Target, a DUF1330 domain-containing protein from Nocardioides sp. cx-173: MARGYVIAHYQAVHDPQGMEQYAKAAMPVLAEHGGRVIVAETAASVVEGDAWTSAQLVVIEFDSVDAARTWYDSPGYQAARAFRQASAECEVMIVSGFEPPQASKVFRSPGRPC
Starting binder, a minibinder of 70 residues: GLNIKKATSSALPRIILLAYLLMERRMRGRLTEREEALARRLRAAMSEDQREYARRLAEEFVEIAEERAQ

Modelled complex:
Amino acid sequence: MARGYVIAHYQAVHDPQGMEQYAKAAMPVLAEHGGRVIVAETAASVVEGDAWTSAQLVVIEFDSVDAARTWYDSPGYQAARAFRQASAECEVMIVSGFEPPQASKVFRSPGRPC
Amino acid sequence: GLNIKKATSSALPRIILLAYLLMERRMRGRLTEREEALARRLRAAMSEDQREYARRLAEEFVEIAEERAQ
């Protein structure tokens, strides 16, 4: 199953205290849904393009797009979302990862102990 | 001005990420090897004040997570 990715591009953060409130509300819910923050960049090296106003990007990995959608739509996250929307200008999308031959699970054993 | 707010915004995502990992360790009992390596890198790149902030924030995350589990 292809993994799901939530990509949050922050154009501006104008209330850091509100972002702390967002984190307090959102992070426990994220953990309940198995979200893994794999990118939390604040000073990305922008190599091309004019749209990268703050170069701040967060990427959250989930086991599937359905898991990411369930998290995003959950009552807990939607309540937390209000803090983020009041504190920052942010665009969010959910995308599917590519499932190459490795991702097809043909060569991965079920129940691997790691 | 702008640099002060941007600098604060610049540090906060890393502090929140470390706090998230600290909460996960507390709630799951352990982190994966990859997560431990990330936590070490984040801690090494932080001042003592930033690490303290992350620990305090992690405690608040845990409190909220425990309340949600009730």
């Amino acid at each position: 199953m292809a993994r799901g990715y939530v990509i949050a591009h922050y154009q501006a953060v104008h209330d850091p205290q509100g972002m702390e409130q967002y984190a307090k509300a959102a992070m426990p819910v994220l953990a309940e849904h198995g979200g893994r923050v794999i990118v939390a960049e604040t000073a990305a090296s922008v190599v091309e393009g004019d749209a990268w106003t703050s170069a701040q990007l967060v990427v959250i990995e989930f086991d599937s797009v359905d898991a990411a959608r369930t998290w995003y739509d959950s009552p807990g996250y939607q309540a937390a979302r209000a803090f983020r929307q009041a504190s920052a200008e942010c665009e969010v999308m959910i995308v599917s990862g590519f499932e190459p031959p490795q991702a097809s699970k043909v060569f991965r054993s079920p129940g691997r102990p790691c | 001005g702008l640099n002060i707010k941007k600098a604060t915004s610049s540090a906060l995502p890393r502090i929140i990420l470390l706090a998230y990992l600290l909460m996960e360790r507390r709630m799951r009992g352990r982190l994966t090897e990859r997560e431990e390596a990330l936590a070490r890198r984040l801690r090494a790149a932080m001042s003592e004040d930033q690490r303290e902030y992350a620990r305090r924030l992690a405690e608040e995350f845990v409190e909220i997570a425990e309340e949600r589990a009730q």

The complexes and binding effects described here were all computed from structure-based predictions; nothing was measured, and whether any of these designs really binds is unknown.

The site on the target combined a helical stretch, running from Pro16 through Glu20, Lys24 and Met27 to Glu32, with strand residues such as Val13, Val37, Ala40 and Val58. It was largely oily, with charges at Glu20, Lys24, Glu32 and Glu41. In the starting model, the binder's helix 1 lay across both parts. Its Leu12, Ile16, Leu17 and Tyr20 packed on the target's Pro16, Ala23, Met27, Val37 and neighbors. The binder's helix 3 ran along the target's helical stretch, with Tyr53 at Glu20, Leu57, Glu60 and Phe61 around Lys24, and Arg68 in a salt bridge with Glu32. This starting binder served as the first reference, and each candidate was compared with the reference of its moment.

When L12R and I64Y were put into the binder, predicted affinity for the target fell sharply. In the reference, Leu12 on helix 1 packed on the target's Pro16, and Ile64 on helix 3 lay against its Lys24 and Pro28. The candidate's complex could not be modelled reliably, so its new contacts were unreadable. Arg12 probably suited the oily surface at Pro16 poorly because it is charged, but the two changes were not separated. The reference stayed.

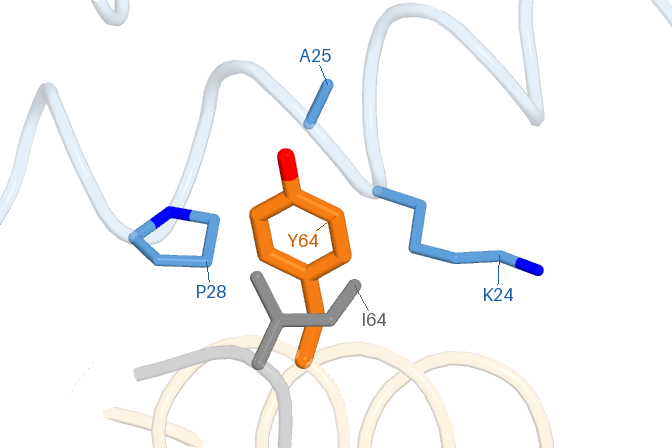
Close-up of I64Y, with the old side chain gray, the new one orange and the target's Lys24, Ala25 and Pro28 in blue. Only one of the repeated predictions is pictured each time, with dashes for its possible hydrogen bonds; the description keeps to bonds found in a majority of the models.

The model suggested that E24D and L57P together left affinity for the target far lower than before. Binder Glu24, on helix 1, had only grazed the target's Ala31. Leu57, within helix 3, had packed on the target's Glu20 and Lys24. No dependable arrangement came out for the candidate. Proline fits poorly inside a helix, which may have contributed. The reference was kept.

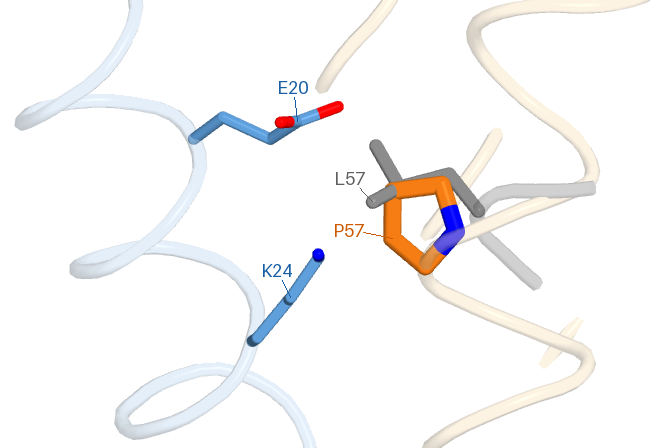
Close-up of L57P, the variant laid onto the earlier design's pose, with the target's Glu20 and Lys24.

L57F, E60L and F61M, made together, were predicted to weaken binding to the target by a wide margin. All three sit on helix 3. Leu57 had packed on the target's Glu20 and Lys24, Glu60 had held Lys24 in a salt bridge, and Phe61 had covered Ala23, Lys24 and Met27. The new contacts could not be trusted. Leu60 carries no charge to pair with Lys24, a plausible part of the loss. The reference did not change.

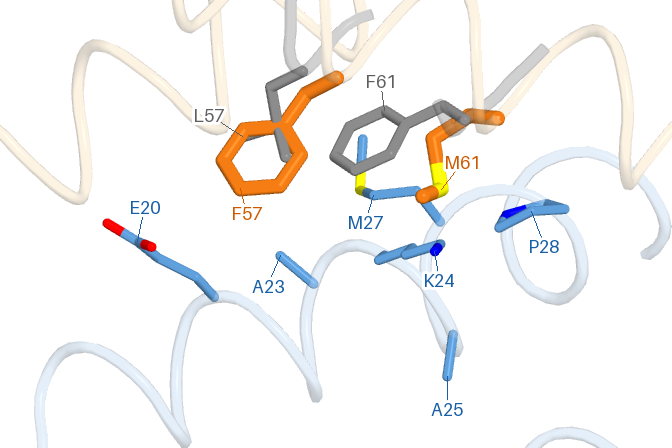
Close-up of F61M and L57F, with target residues including Glu20, Ala23, Lys24 and Met27.

When I16L and L57E were put into the binder, affinity for the target was predicted to fall steeply. Ile16, on helix 1, had packed on the target's Ala23 and Met27; Leu16 kept only Ala23. On helix 3, Glu57 still touched the target's Glu20 but lost Lys24. The backbone hydrogen bond from binder Ser10 to the target's Thr42 also disappeared. Glu57 and Glu20 carry like charges, and their repulsion may have hurt. The reference remained in place.

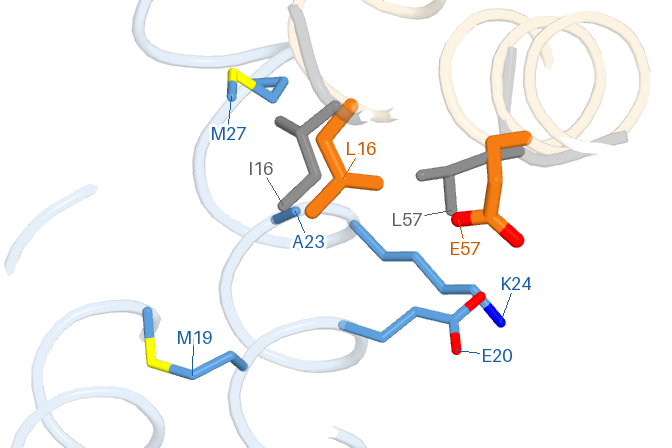
Close-up of I16L and L57E, with target residues including Met19, Glu20, Ala23, Lys24 and Met27.

The model suggested that K5F, I16M and Y20H left affinity for the target much lower than before. Position 5 made no lasting contact with either residue. Met16 kept the target's Ala23 but exchanged Met27 for Met19. Tyr20, on helix 1, had packed on the target's Met27, Leu30 and Ala31, and its side chain had hydrogen-bonded to the backbone of Gly35. His20 kept only Met27 and Leu30. The smaller, more polar ring probably covered this oily patch less well. The reference was unchanged.

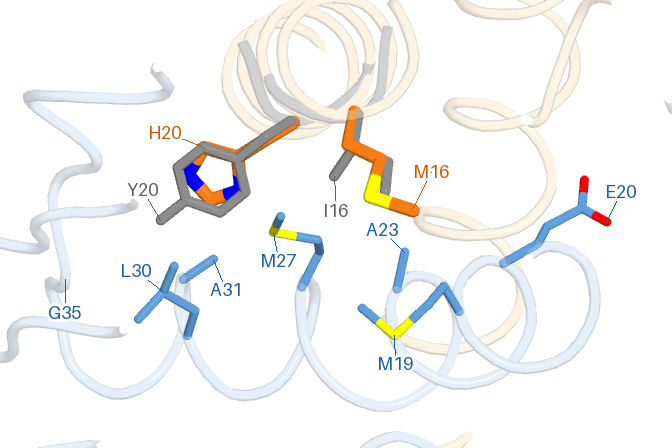
Close-up of Y20H and I16M, with target residues including Met19, Ala23, Met27, Leu30, Ala31 and Gly35.

E24L, R56Y and A65N together weakened binding to the target in the prediction, and by a large amount. Leu24 brushed the target's Ala31 much as Glu24 had, and Asn65 brushed Pro28 much as Ala65 had. Tyr56, on helix 3, grazed the target's Glu20 and Lys24, where Arg56 had made no stable contact. Elsewhere, binder Leu12 gained Met19, Leu57 lost Lys24, and Ser10 lost its backbone hydrogen bond to Thr42. These modest shifts do not account for so large a drop. The reference held its place.

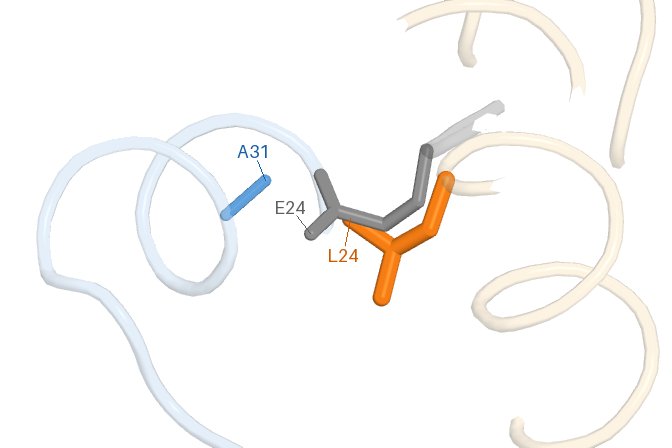
Close-up of E24L, with the target's Ala31.

When Y53Q, E60D and A65V were put into the binder, predicted affinity for the target dropped heavily. Tyr53, on helix 3, had both hydrogen-bonded to and packed on the target's Glu20. Glu60 had paired with Lys24, and Ala65 had skimmed Pro28. The candidate's contacts could not be read with any confidence. Gln53 is polar but lacks the aromatic ring that had lain on Glu20, a possible factor. Asp60 at least preserved the negative charge. The reference stayed as it was.

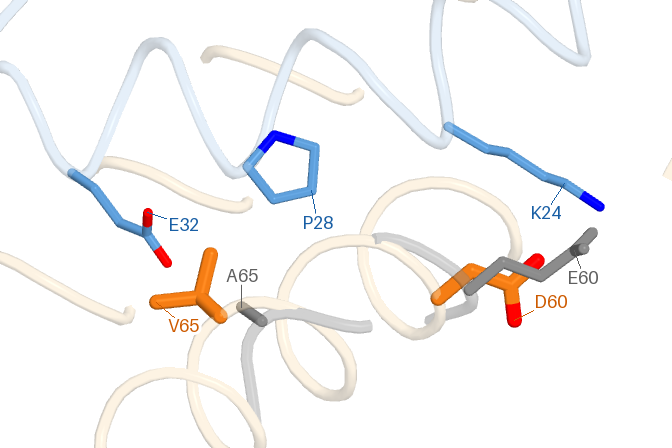
Close-up of E60D and A65V, with the target's Lys24, Pro28 and Glu32.

The model suggested that Y53F, R56Q and F61N left affinity for the target far below where it had been. Tyr53 had hydrogen-bonded to the target's Glu20, Arg56 had touched nothing consistently, and Phe61 had packed on Ala23, Lys24 and Met27. Again the predicted complex was too uncertain to show what replaced them. Asn61 is small and polar where a large aromatic ring had covered oily residues, which may have mattered. The reference was retained.

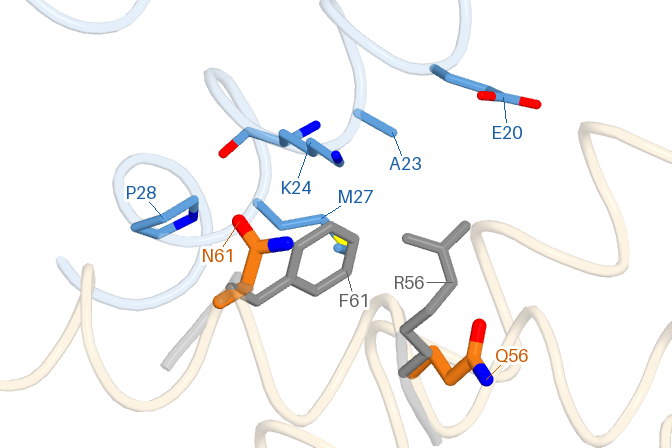
Close-up of F61N and R56Q, with target residues including Glu20, Ala23, Lys24, Met27 and Pro28.

I4V, L17I and E60D, made together, were predicted to strengthen binding to the target. Position 4 had no firm contact before or after. Ile17, on helix 1, kept the target's Val37 and Ala40 and added Val58. Asp60 kept its salt bridge with Lys24, although it lay near the like charge of Glu20. Binder Leu12 gained Met19, Arg14 gained Thr42, and Pro13 traded Thr42 for Val13, while Met23 lost Met27 and Ser10 lost its backbone hydrogen bond to Thr42. The added oily contact at Val58 may have helped, though no change was tested alone. This candidate became the new reference, and all three changes were carried forward.

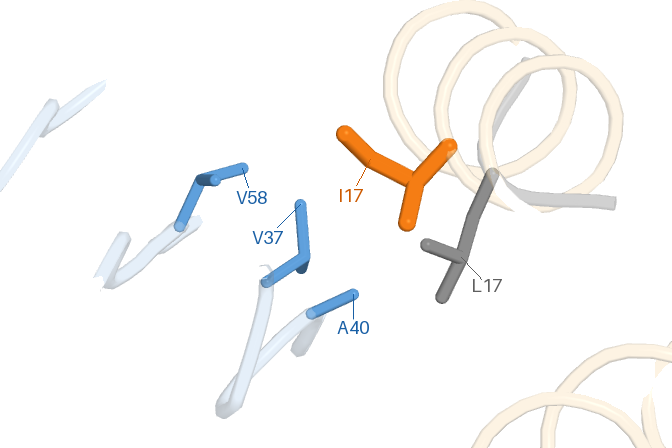
Close-up of L17I, with the target's Val37, Ala40 and Val58.

When S9V and F61V were put into the binder, affinity for the target was predicted to fall a long way. Val9, on helix 1, kept the target's Val13 and added Pro16. Val61 kept Lys24 and Met27 and gained Pro28, but lost Ala23. Elsewhere, binder Ile17 lost Val58, Pro13 moved from Val13 back to Thr42, and Tyr20 lost a hydrogen bond to the backbone of Ala31. Valine is smaller than phenylalanine and has no ring, so it probably filled the space at position 61 less fully. The reference was kept.

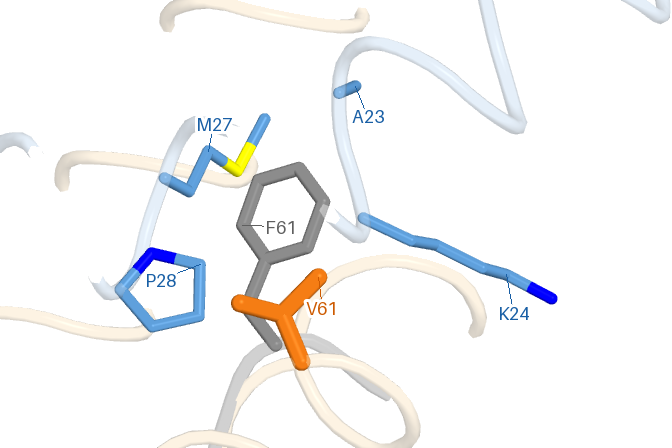
Close-up of F61V, with the target's Ala23, Lys24, Met27 and Pro28.

The model suggested that L12W, L42W and L57A left affinity for the target much lower than before. Trp12 held on to the target's Met19, lost Pro16, and reached Tyr10 and Tyr22. Trp42, on helix 2, stayed against Ala40. Ala57 lost both Glu20 and Lys24, and the whole binder shifted on the target. Binder Ile17 again lost Val58. Alanine was probably too short to replace Leu57, but the three changes cannot be told apart. The reference did not move.

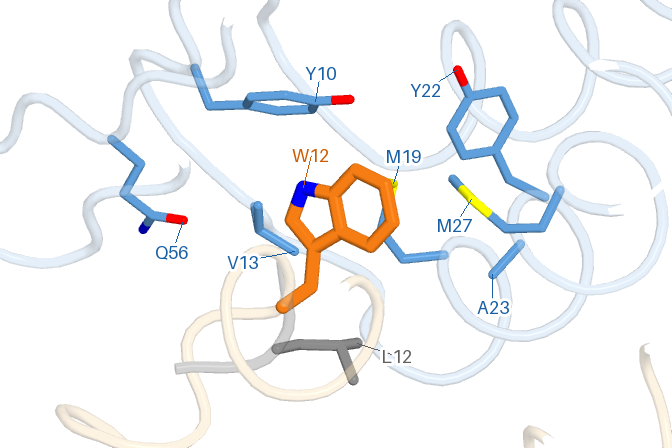
Close-up of L12W, with target residues including Tyr10, Val13, Met19, Tyr22 and Gln56.

L12F, F61W and I64L together weakened binding to the target severely, according to the prediction. Leu12 had packed on the target's Pro16 and Met19, Phe61 on Ala23, Lys24 and Met27, and Ile64 on Lys24 and Pro28. The model could not place this candidate securely. All three new side chains were still oily, so a poor fit of size or shape is a likelier cause than polarity. The reference remained.

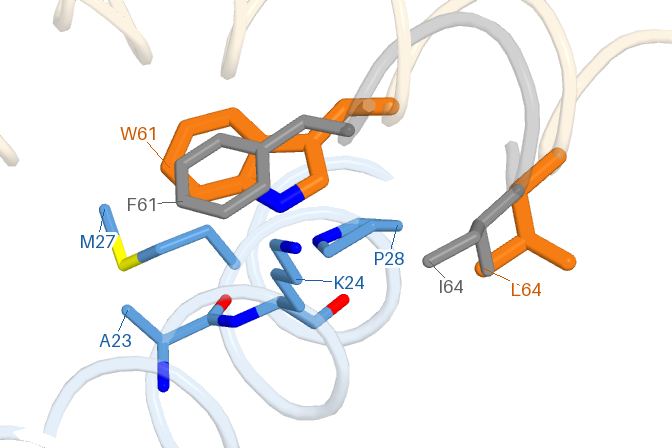
Close-up of F61W and I64L, with the target's Ala23, Lys24, Met27 and Pro28.

When S9Y and R41Y were put into the binder, predicted affinity for the target fell clearly. Ser9 had packed on the target's Val13; Tyr9 leaned on Ala12 instead. Arg41, on helix 2, had formed a salt bridge with the target's Glu41, and Tyr41 found no stable partner. Binder Pro13 lost Val13, Ile17 lost Val58, and Tyr20 lost its hydrogen bond to the backbone of Ala31. Tyrosine has no positive charge to offer Glu41, which fits the decline. The reference stayed.

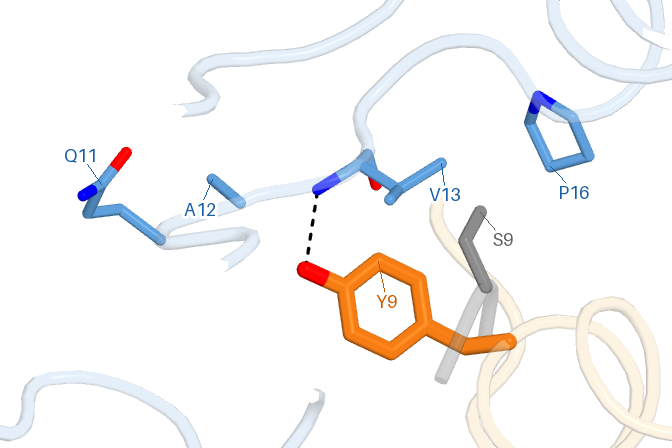
Close-up of S9Y, with the target's Gln11, Ala12, Val13 and Pro16.

The model suggested that F61L, I64Q and A65V left affinity for the target far lower than before. Leu61 kept the target's Lys24 and Met27 but lost Ala23. Gln64 merely skimmed Lys24 and Pro28, where Ile64 had packed. Val65 made firmer contact with Pro28 than Ala65 had. Binder Met23 lost Pro28, and Leu57 lost Glu20. Polar Gln64 was probably a weaker match for Pro28 than oily isoleucine. The reference was unchanged.

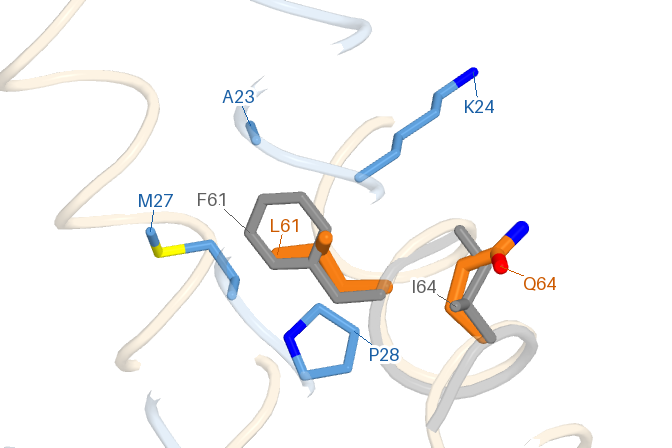
Close-up of F61L and I64Q, with the target's Ala23, Lys24, Met27 and Pro28.

L42E and F61H, made together, were predicted to weaken binding to the target greatly. Leu42, on helix 2, had packed on the target's Ala40, and Phe61 had packed on Ala23, Lys24 and Met27. What the new residues did could not be determined from the uncertain model. Glu42 put a charge where an oily side chain had met Ala40, a plausible contributor. The reference was retained.

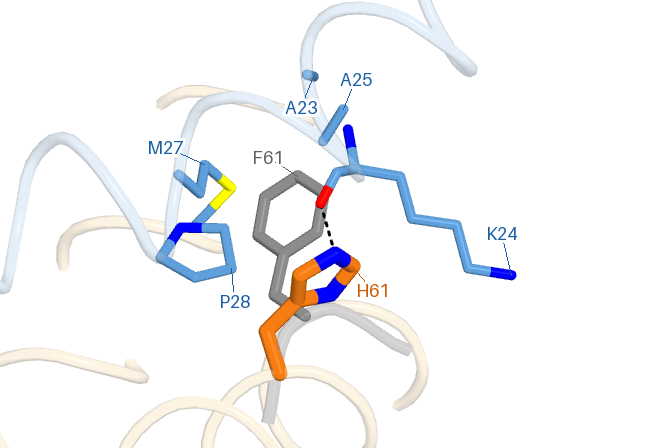
Close-up of F61H, with target residues including Ala23, Lys24, Met27 and Pro28.

When S10A and L38I were put into the binder, affinity for the target was predicted to rise. Ser10, on helix 1, had made a backbone hydrogen bond to the target's Gln56, whereas Ala10 only brushed that residue. On helix 2, Leu38 had packed on the target's Val37; Ile38 kept that contact and added the target's own Ile38. The extra oily contact may have outweighed the lost hydrogen bond. Both changes were carried forward in a new reference.

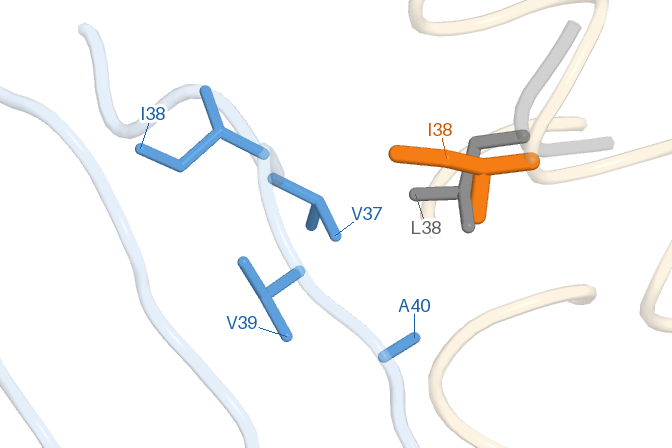
Close-up of L38I, with the target's Val37, Ile38, Val39 and Ala40.

The model suggested that I38L and A58G left affinity for the target lower than before. I38L restored the earlier leucine, which kept the target's Val37 but lost its Ile38. Position 58, on helix 3, had no firm contact with either residue. The lost oily contact at the target's Ile38 fits the decline, although A58G may have played a part. The reference stayed as it was.

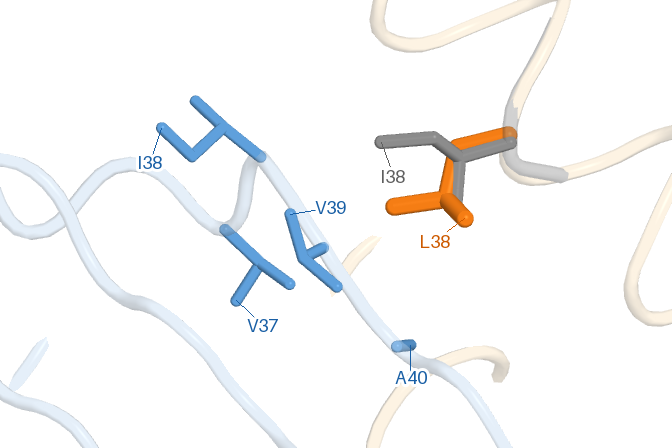
Close-up of I38L, with the target's Val37, Ile38, Val39 and Ala40.

S9P, Y20F and D60E together left binding to the target about unchanged in the prediction. Pro9 lost the hydrogen bond from Ser9's side chain to the backbone of the target's Val13, but packed on Val13 and Pro16. Phe20 kept Tyr20's packing on Met27, Leu30, Ala31 and Val37 while losing its hydrogen bonds to the backbone of Ala31 and Gly35. Glu60 kept the salt bridge with Lys24, and binder Val4 gained Pro16 and Gln17. The added packing may have offset the lost hydrogen bonds. None of these changes was carried forward.

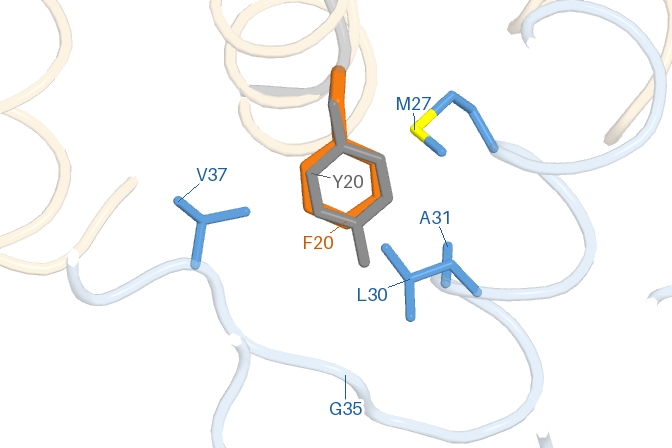
Close-up of Y20F, with the target's Met27, Leu30, Ala31, Gly35 and Val37.

When L12P and F61Y were put into the binder, affinity for the target was predicted to fall by a clear margin. Pro12 lost the target's Pro16 and Met19 and only grazed Gln56. Tyr61 kept Ala23, Lys24 and Met27. Elsewhere, Pro13 lost Val13, Tyr20 lost its hydrogen bond to the backbone of Ala31, and binder Ile38 lost Val37. The lost oily contacts at position 12 fit the decline better than anything seen at 61, but the two were not separated. The reference was kept.

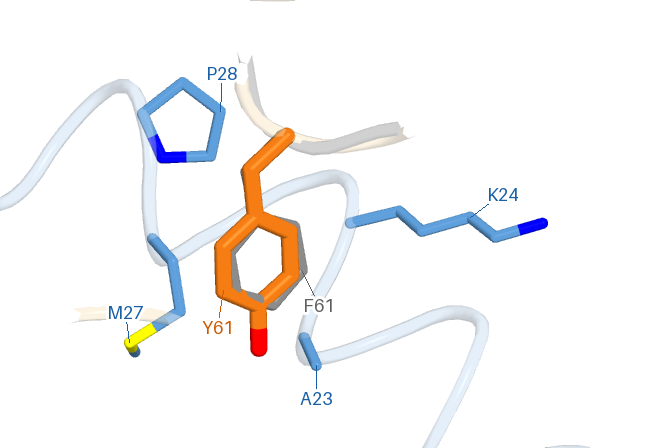
Close-up of F61Y, with the target's Ala23, Lys24, Met27 and Pro28.

The best design overall was therefore the candidate that introduced S10A and L38I on top of I4V, L17I and E60D. It was predicted to bind more strongly than the starting binder.

Best design: GLNVKKATSAALPRIIILAYLLMERRMRGRLTEREEAIARRLRAAMSEDQREYARRLAEDFVEIAEERAQ

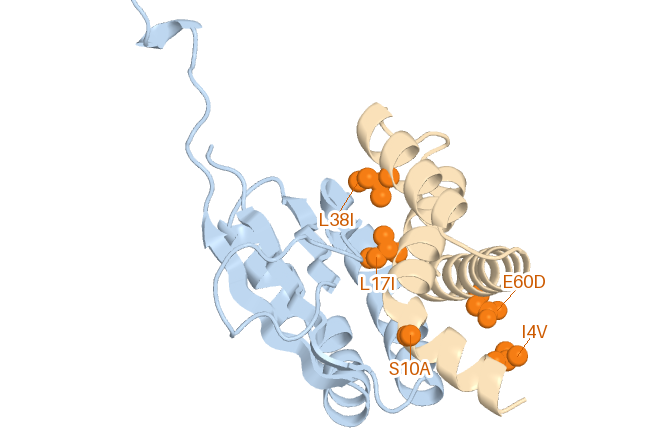
The whole final complex, with the target pale blue, the binder pale orange, and the side chains that differ from the start shown as orange spheres.

For this target, the predictions favored an oily helix 1 with leucine at 12 and isoleucine at 16 and 17, set against Pro16, Met19, Ala23, Met27, Val37 and Val58. Every replacement tried at 12 or 16 came in a candidate that lost affinity. Position 20 called for a large aromatic side chain: phenylalanine appeared in a candidate that held level, histidine in one that fell.

On helix 3, the predictions favored tyrosine at 53, leucine at 57, phenylalanine at 61 and isoleucine at 64, around Glu20, Ala23, Lys24 and Pro28. Position 60 called for a negative charge facing Lys24, and aspartate and glutamate both kept that salt bridge wherever the contacts could be read. On helix 2, isoleucine at 38 looked better than leucine, leucine at 42 suited Ala40, and arginine at 41 answered Glu41.

The predictions advised against adding negative charge beside Glu20, trimming or swapping the oily residues at 57 and 61, and placing proline at 12 or 57. Most changes were tested in company, so these remain leanings about single positions, not isolated effects.